Edits to an antibody Fv against the CRISPR system Cms protein Csm2

Target, Csm2: MGIEFWKDKENKVINPQLFSEIADREAKKVHNAGENRNKPSQIRKFYDEVLRYDSIIKSEQGKFEEILPYINMLKAKAAYALGRKHITEEFKELISDCLSQIHNKEDFDVFVNFFESFMGYYRFYRPKEN

Starting Fv, with the heavy chain (HC) and light chain (LC) each numbered sequentially: VH: QVQLQESGPGLVKPSETLSLTCTVSGYPIKLFDFLNWIRQPFGKGLEWMGYIVNKIARVFNPSLKNRVTISRDTSKNQFSLKLSSVTAADTAVYYCARLDVDTMRTYWGQGTTVTVSS VL: DIQMTQSPSSLSASVGDRVTITCRASQDISKHFNWYQQKPGKAPKLLIYYADNLDSGVPSRFSGSGSGTDYTFTISSLQPEDIATYFCQQLSPSGFTFGGGTKLEIK

The two are predicted to dock like this:
């Protein structure tokens, strides 16, 4: 199915499969679709951008509400990268699905951790030296 | 020289928790290393117990159900195993092992024997 | 959960013989697959990683091959020091399961 951040959002219970089974599933799907697209360097550009916003928010150099529009711009950046044939629909849909679930700082924190887990499993399928 | 070394009590009473630590020397554990525990009952095959990777991703052998906990301590360059509610069937040699995600090479500890007995 | 079927469970061969051990995975594992040698009282020793790469210091008489679900380990000319139990391991992130092992003896 899709990617669900919360098992119980009101009690702040994260989906227990999110950082393992789901991250692995999504990494495998993006890898299998990629052929010469979805290269680690292209995927990393998105991850690095997410980490930059996380750093700005955690260092209090900007409020989450002020940063949220720029987080949402990753949707447009994914559409552009798709049109340039750097990524596939599978990765664009992953980004879009995750961004649609980000309404507050807690959601973004979950996304940051999910993306880190995804990158770990993605590196498993696409080792640095391949 | 890179070494993994298991440590912990060699004797554990039934129904208690088995607790082991793997210390890695000569190599700082990387974020994307898969850190594993494997066990081997005497005269039998190898049983993968589970891994931890990243800060938070953990996968366990379903045959061990909810009895297994694996954690890491980056500041000490260590990772640990807890196995709850042990019985005599948990008597085995326990190995820690690191999988290098870039090569699929594995690096093993020497193993430590844990006996579950009254 | 990926099942590993390793065969044979035991094997007896003469010095100089070609020895073949096989492992089959229940799903495609795309060469995420290692072979180990284990002598009594010792930890498993990695021989072959990523299906067909010799680990450092491993003699060239050992080799691995395969893809998809079927993987093969070969000793081209058996030596006396090769008496051991051999294990395969698949490395799917869903779980890193081992084959049942092959006990190799010299006739």
């Amino acid at each position: 199915m899709g990617i669900e951040f919360w098992k119980d959002k009101e009690n702040k219970v994260i989906n227990p499969q999110l950082f393992s089974e789901i991250a692995d599933r999504e990494a495998k799907k993006v890898h299998n679709a990629g052929e010469n697209r979805n290269k680690p360097s292209q995927i990393r550009k998105f991850y690095d951008e997410v980490l930059r916003y996380d750093s700005i928010i955690k260092s209090e150099q900007g409020k989450f509400e002020e940063i949220l529009p720029y987080i949402n711009m990753l949707k447009a950046k994914a559409a552009y990268a798709l049109g340039r044939k750097h990524i596939t629909e599978e990765f664009k849909e992953l980004i879009s699905d995750c961004l649609s679930q980000i309404h507050n700082k807690e959601d973004f924190d979950v996304f940051v951790n999910f993306f880190e887990s995804f990158m770990g499993y993605y590196r498993f399928y696409r080792p640095k030296e391949n | 020289q890179v070494q993994l070394q298991e440590s912990g009590p060699g004797l554990v009473k039934p129904s208690e928790t088995l607790s082991l630590t793997c210390t890695v020397s000569g190599y700082p554990i990387k974020l994307f290393d898969f850190l594993n525990w494997i066990r081997q009952p005497f005269g039998k095959g190898l049983e993968w117990m589970g891994y931890i990777v990243n800060k938070i991703a953990r996968v366990f052998n379903p045959s061990l159900k909810n009895r297994v906990t694996i954690s890491r301590d980056t500041s000490k360059n260590q990772f640990s195993l807890k196995l709850s509610s042990v019985t005599a069937a948990d008597t085995a040699v326990y190995y820690c092992a690191r999988l290098d995600v870039d090569t699929m090479r594995t690096y093993w500890g020497q193993g430590t024997t844990v006996t579950v007995s009254s | 959960d990926i099942q590993m079927t390793q065969s044979p469970s035991s094997l007896s061969a003469s010095v100089g013989d070609r020895v073949t051990i096989t492992c089959r995975a229940s799903q495609d594992i795309s060469k995420h697959f290692n072979w180990y040698q284990q002598k009594p009282g010792k930890a498993p020793k990695l021989l072959i990683y990523y299906a067909d790469n010799l680990d450092s210091g491993v003699p060239s008489r050992f080799s691995g091959s395969g893809s998809g679900t079927d993987y093969t380990f070969t000793i081209s000319s058996l030596q006396p020091e090769d008496i051991a139990t051999y294990f395969c391991q698949q490395l799917s992130p869903s779980g890193f399961t081992f084959g049942g092992g092959t006990k190799l003896e010299i006739k």

All structures and binding effects described here came from computation, and none was measured.

Mutant 1. The HC Y51S substitution reduced predicted affinity for the target relative to the starting design. HC Y51, in CDR-H2, had formed a hydrogen bond to target Y121, whereas serine made no steady contact. HC F34 and HC A57 also lost their packing against Y121. New contacts arose from HC V53 to Y121, HC K55 to target E116 and LC H32 to the backbone of target F124, but they did not make up the difference. Serine kept a hydroxyl, yet probably held it too close to the backbone to reach Y121. The starting design remained the incumbent.

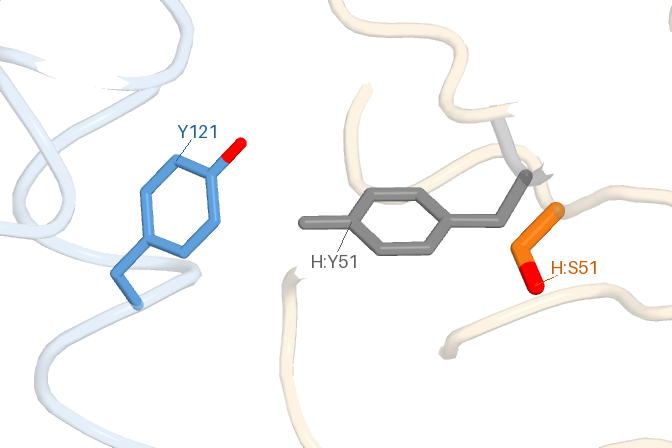
HC Y51S beside target Y121, with the old side chain in gray, the new one in orange and the target in blue. In every panel, a dashed line is a polar contact in that particular model; the description keeps to bonds found in a majority of the models.

Mutant 2. Introduced into the incumbent, HC I56V produced a gain in predicted binding. Valine at this CDR-H2 position packed against target F19 and N113 just as isoleucine had, and nearby HC N54 gained a contact with target E116. The edit removed one carbon while preserving a branched, nonpolar side chain. The smaller residue may have let the loop settle more comfortably against the target, although the nearly unchanged contacts left the cause uncertain. HC I56V was carried forward, and this mutant became the incumbent.

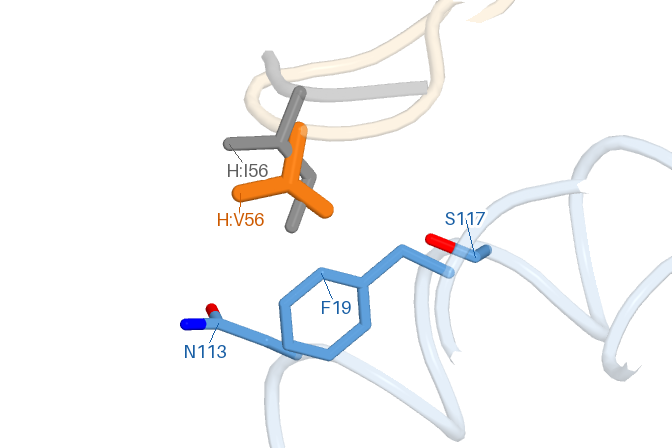
HC I56V with target F19, N113 and S117.

Mutant 3. With HC Y51I, HC N54H and HC V56F introduced together, binding was predicted to weaken greatly. Among these CDR-H2 residues, HC H54 traded packing on target E116 for hydrogen bonds to target S117 and the backbone of target F19, and HC F56 still lay against F19 and N113. HC I51 had no lasting contact, so the hydrogen bond to target Y121 disappeared. HC F34 and HC A57 again left Y121, with A57 shifting to target S20, while HC V53 reached Y121 and HC L99 reached target F124. The resemblance to mutant 1 suggested that losing the tyrosine contributed, but the three edits could not be separated. The incumbent was kept.

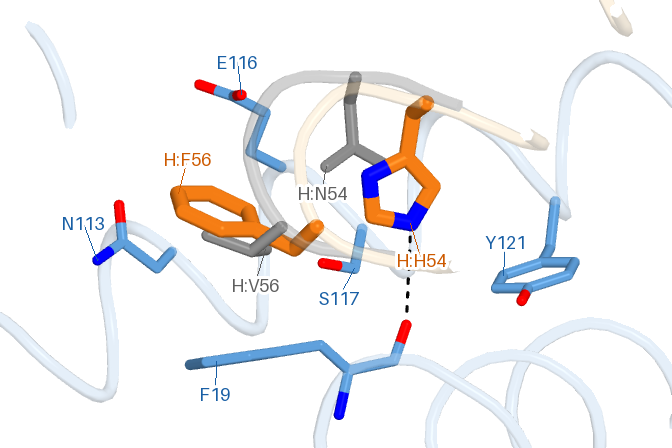
HC V56F and HC N54H with target F19, N113, E116, S117 and Y121.

Mutant 4. The LC P93E substitution sharply reduced predicted affinity. In CDR-L3, the proline had nestled against target D24, Y121, F124 and Y125. Glutamate retained only D24 and Y121, and it placed a negative charge close to that of D24. HC A57 also lost Y121. Charge repulsion and the removal of a compact nonpolar ring from an aromatic patch were both plausible causes. Fresh contacts from HC L99 and LC L91 to F124, and from HC F32 to target Y47, did not compensate, and the edit was dropped.

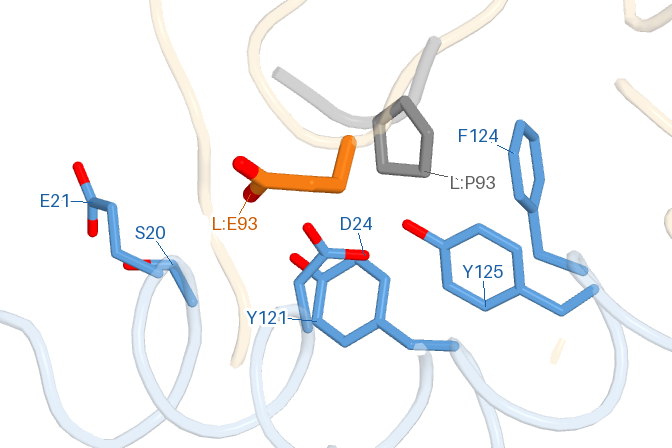
LC P93E with target S20, E21, D24, Y121, F124 and Y125.

Mutant 5. Introduced into the incumbent, HC L31R, HC Y51M and HC V53L produced a large loss in modelled binding. Some local changes looked favorable: HC R31, in CDR-H1, added a salt bridge to the existing packing on target E116, and HC L53 packed against target Y121, which valine had only grazed. HC N54 gained a hydrogen bond to target S117, while HC F32 and HC F34 picked up target Y47 and G120, respectively. However, methionine at HC 51 made no stable contact, and F34 and HC A57 again lost Y121. No single edit could be blamed, but serine, isoleucine and methionine had now all disturbed the same contacts, suggesting that the tyrosine helped organize the binder around Y121. None of the edits was retained.

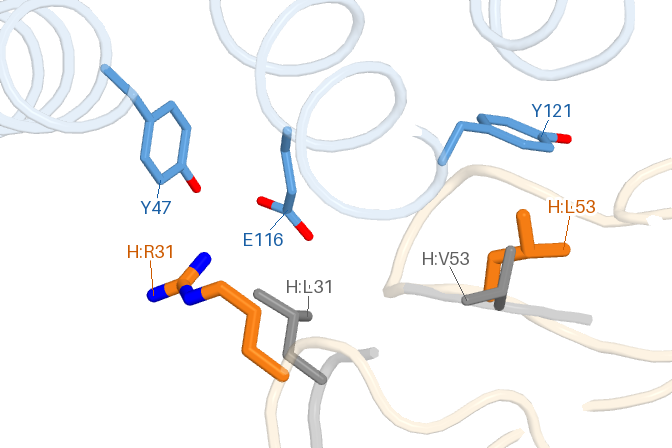
HC L31R and HC V53L with target Y47, E116 and Y121.

Mutant 6. When HC A57Y was introduced, binding was expected to become much weaker. The CDR-H2 alanine had packed its methyl group against target Y121. With tyrosine there, the complex could not be modelled with confidence, so no new contacts could be assigned. A reasonable inference was that the space beside Y121 accommodated a methyl group but not a whole aromatic ring. The incumbent stood.

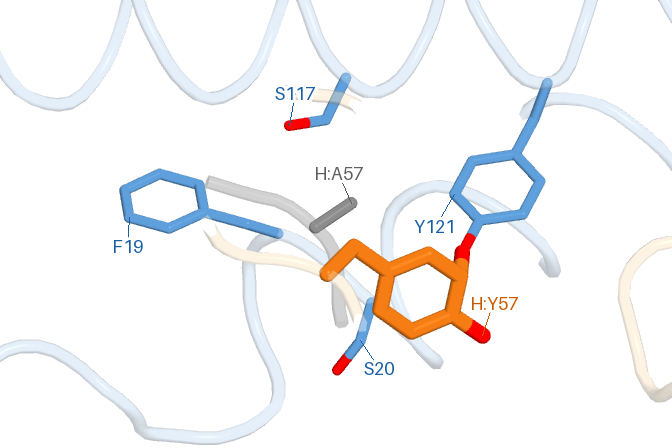
HC A57Y with target F19, S20, S117 and Y121.

Mutant 7. The HC F32L substitution greatly reduced computed affinity. In the incumbent, this CDR-H1 phenylalanine covered target E116, M119 and G120 along a helix. Leucine gave up all three and touched target R123 instead, while HC L99 and LC F96 gained contacts with target F124. Because glycine has no side chain, G120 presumably offered a shallow patch on which a flat ring could lie more closely than a branched aliphatic group. The phenylalanine was kept.

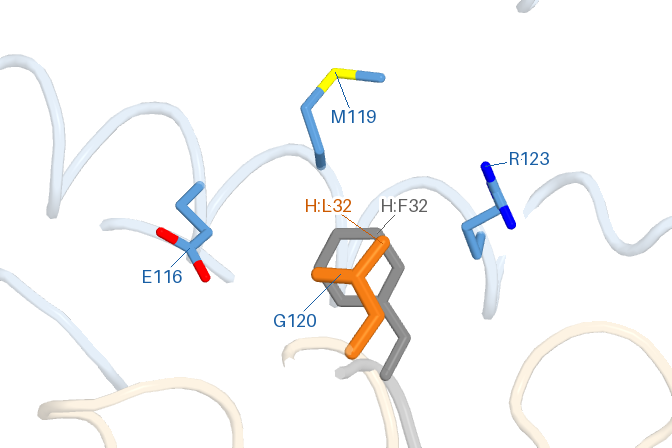
HC F32L with target E116, M119, G120 and R123.

Mutant 8. Introduced into the incumbent, HC K55R produced essentially no net change in predicted binding. The CDR-H2 lysine already formed a salt bridge with target E116. Arginine preserved it and added packing on E116, a backbone hydrogen bond with that residue and a hydrogen bond to target N113. Either positive side chain seemed to suit the acidic partner. The extra contacts brought no evident benefit, perhaps because polar groups must give up interactions with water to form them. The edit was not adopted.

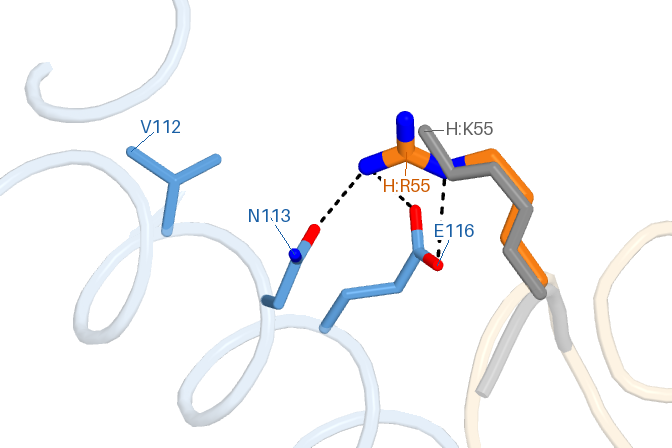
HC K55R with target V112, N113 and E116.

Mutant 9. With HC V101A in the binder, binding was predicted to weaken substantially. The CDR-H3 valine had packed against target R123 and F124, whereas alanine only brushed those residues and target P127. Removing two methyl groups probably left a gap beside the F124 ring and the aliphatic part of R123. A new backbone hydrogen bond between HC K55 and target E116, and packing of LC F96 on F124, did not offset the loss. The incumbent was unchanged.

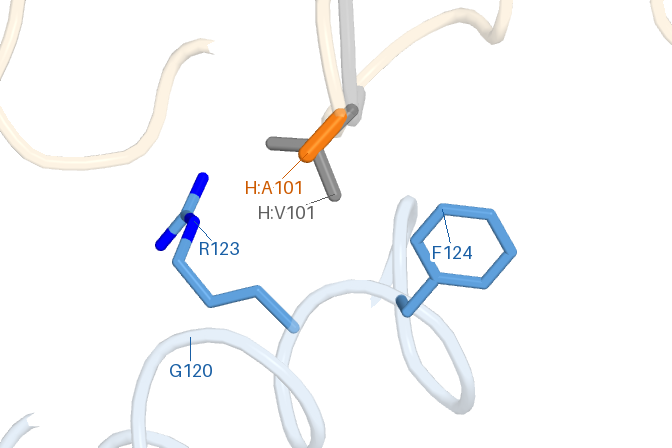
HC V101A with target G120, R123 and F124.

Mutant 10. The combined HC F34Y, HC R58S and HC D102S substitutions strongly reduced predicted affinity. Before editing, HC F34 in CDR-H1 had packed against target Y121 and F124, HC R58 in CDR-H2 had skimmed target S20, and HC D102 in CDR-H3 had formed a salt bridge with target R123. The mutant yielded no reliable model of the complex. Serine at HC 102 could not supply the charge pairing, and the added hydroxyl at HC 34 may have fitted poorly among the aromatic rings, but neither effect was isolated. All three edits were discarded.

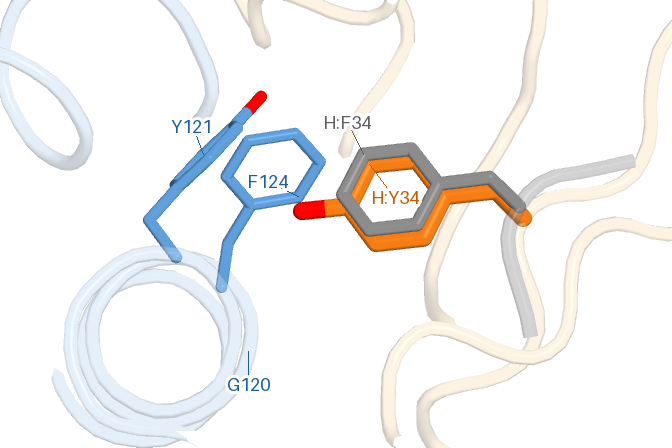
HC F34Y with target G120, Y121 and F124.

Mutant 11. Introduced into the incumbent, HC F32M produced a large loss in expected binding. Methionine held on to target G120 but lost the contacts that phenylalanine had made with target E116 and M119. HC K55 gained a backbone hydrogen bond with E116, without rescuing the result. Since leucine had also fared badly, nonpolar character alone appeared insufficient here, and the breadth and rigidity of the ring probably mattered. The edit was set aside.

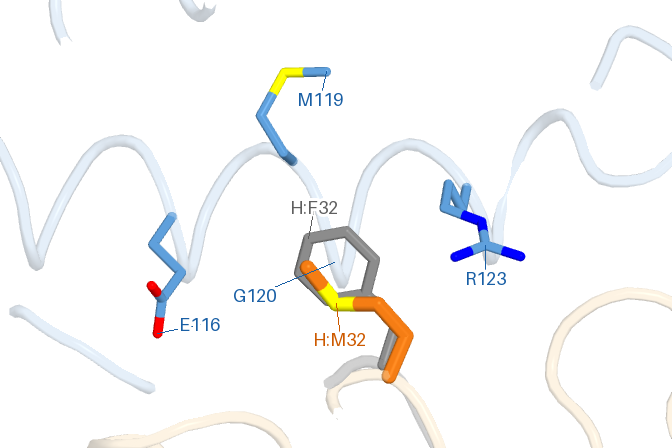
HC F32M with target E116, M119, G120 and R123.

Mutant 12. When HC F34H, HC V101T and LC S94T were introduced, binding was computed to weaken severely. HC F34 had packed on target Y121 and F124, HC V101 on target R123 and F124, and LC S94 in CDR-L3 had made only glancing contact with target D24. The modelled arrangement of the mutant was too uncertain to interpret. Both HC edits made side chains next to F124 more polar, which may have spoiled a largely nonpolar contact, though the cost of each edit remained unknown. The incumbent was retained.

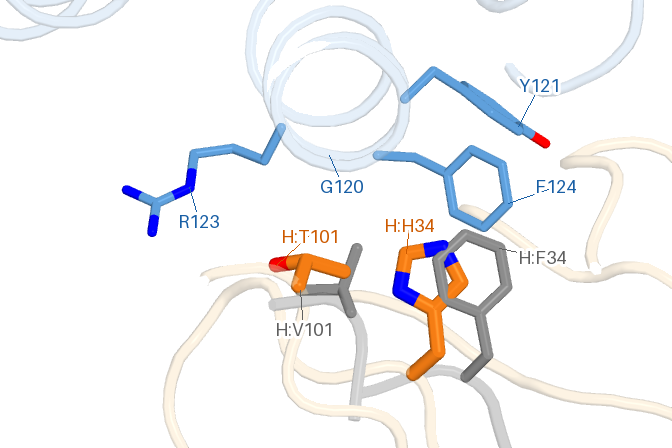
HC V101T and HC F34H with target G120, Y121, R123 and F124.

Mutant 13. The HC F32P substitution markedly reduced predicted affinity. Proline lost the packing on target E116, M119 and G120 and only just reached target R123, while HC A57 lost contact with target Y121. Proline may have distorted CDR-H1, but the explanation it shared with leucine and methionine was simpler: none could cover this stretch of helix as the aromatic ring did. HC F32 stayed in place.

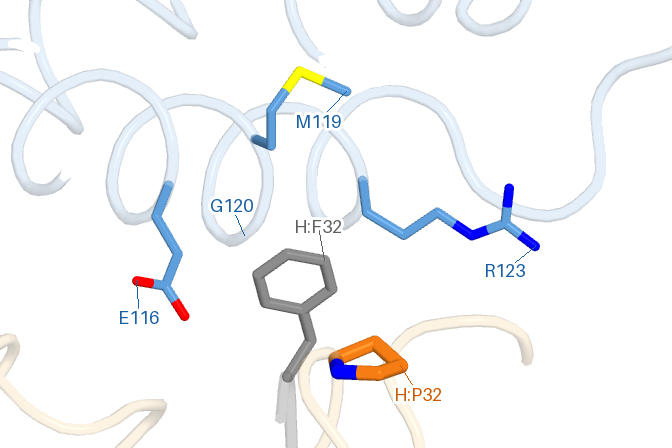
HC F32P with target E116, M119, G120 and R123.

Mutant 14. Introduced together into the incumbent, HC K55R, HC M104R and LC L91Y produced a gain in predicted binding. HC R55 kept the salt bridge to target E116 and added packing and a backbone hydrogen bond there. In CDR-H3, HC R104 rested on target P127, whereas methionine had packed on target F124. In CDR-L3, LC Y91 packed against F124, which leucine had scarcely reached. HC L99 also engaged F124, HC V53 engaged target Y121, and LC H32 reached target Y125. Fuller enclosure of these aromatic residues was a plausible explanation. HC K55R had been neutral alone, pointing to the other edits or to the combination, but neither of those edits was tested separately. All three were carried forward.

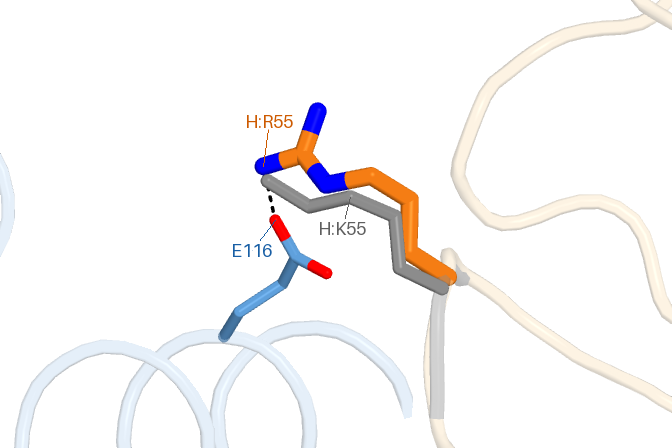
HC K55R with target E116.

Mutant 14 was the best design overall, carrying HC K55R, HC I56V, HC M104R and LC L91Y. Its interface was modelled with confidence, and its predicted binding was far better than that of the starting design.

Final Fv: VH: QVQLQESGPGLVKPSETLSLTCTVSGYPIKLFDFLNWIRQPFGKGLEWMGYIVNRVARVFNPSLKNRVTISRDTSKNQFSLKLSSVTAADTAVYYCARLDVDTRRTYWGQGTTVTVSS VL: DIQMTQSPSSLSASVGDRVTITCRASQDISKHFNWYQQKPGKAPKLLIYYADNLDSGVPSRFSGSGSGTDYTFTISSLQPEDIATYFCQQYSPSGFTFGGGTKLEIK

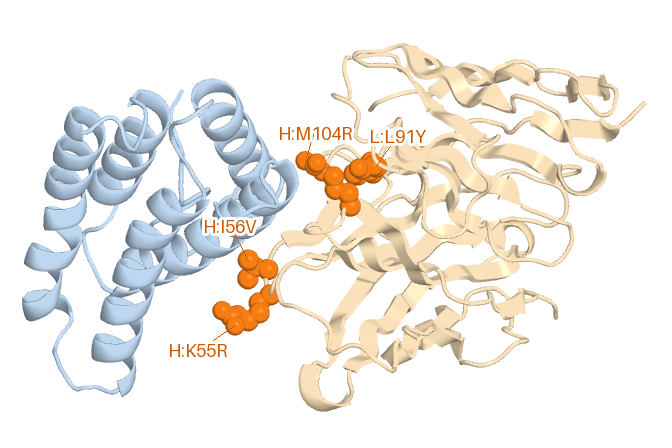
The whole final complex, with the target in pale blue, the binder in pale orange and the side chains that differ from the start as orange spheres.

For this target, the predictions favored close packing along the helical surface from E116 to Y125, especially around Y121 and F124. The binder positions that appeared to carry the interface were HC 32, with phenylalanine over target M119 and G120; HC 51, with tyrosine hydrogen bonding to Y121; HC 101, with valine against R123 and F124; and LC 93, with proline among the aromatic rings. Small side chains suited CDR-H2, with valine at HC 56 and alanine at HC 57. Lysine or arginine at HC 55 complemented target E116. Support for HC F34 and for the HC D102 salt bridge to R123, as for the new HC R104 and LC Y91, came only from combined edits and was less certain.

The predictions argued against removing the rings at HC 32 or HC 51, shrinking HC 101, putting a bulky residue at HC 57, or placing an acid at LC 93 near target D24. Added hydrogen bonds or salt bridges were not enough in mutants that also lost the established contacts with target Y121.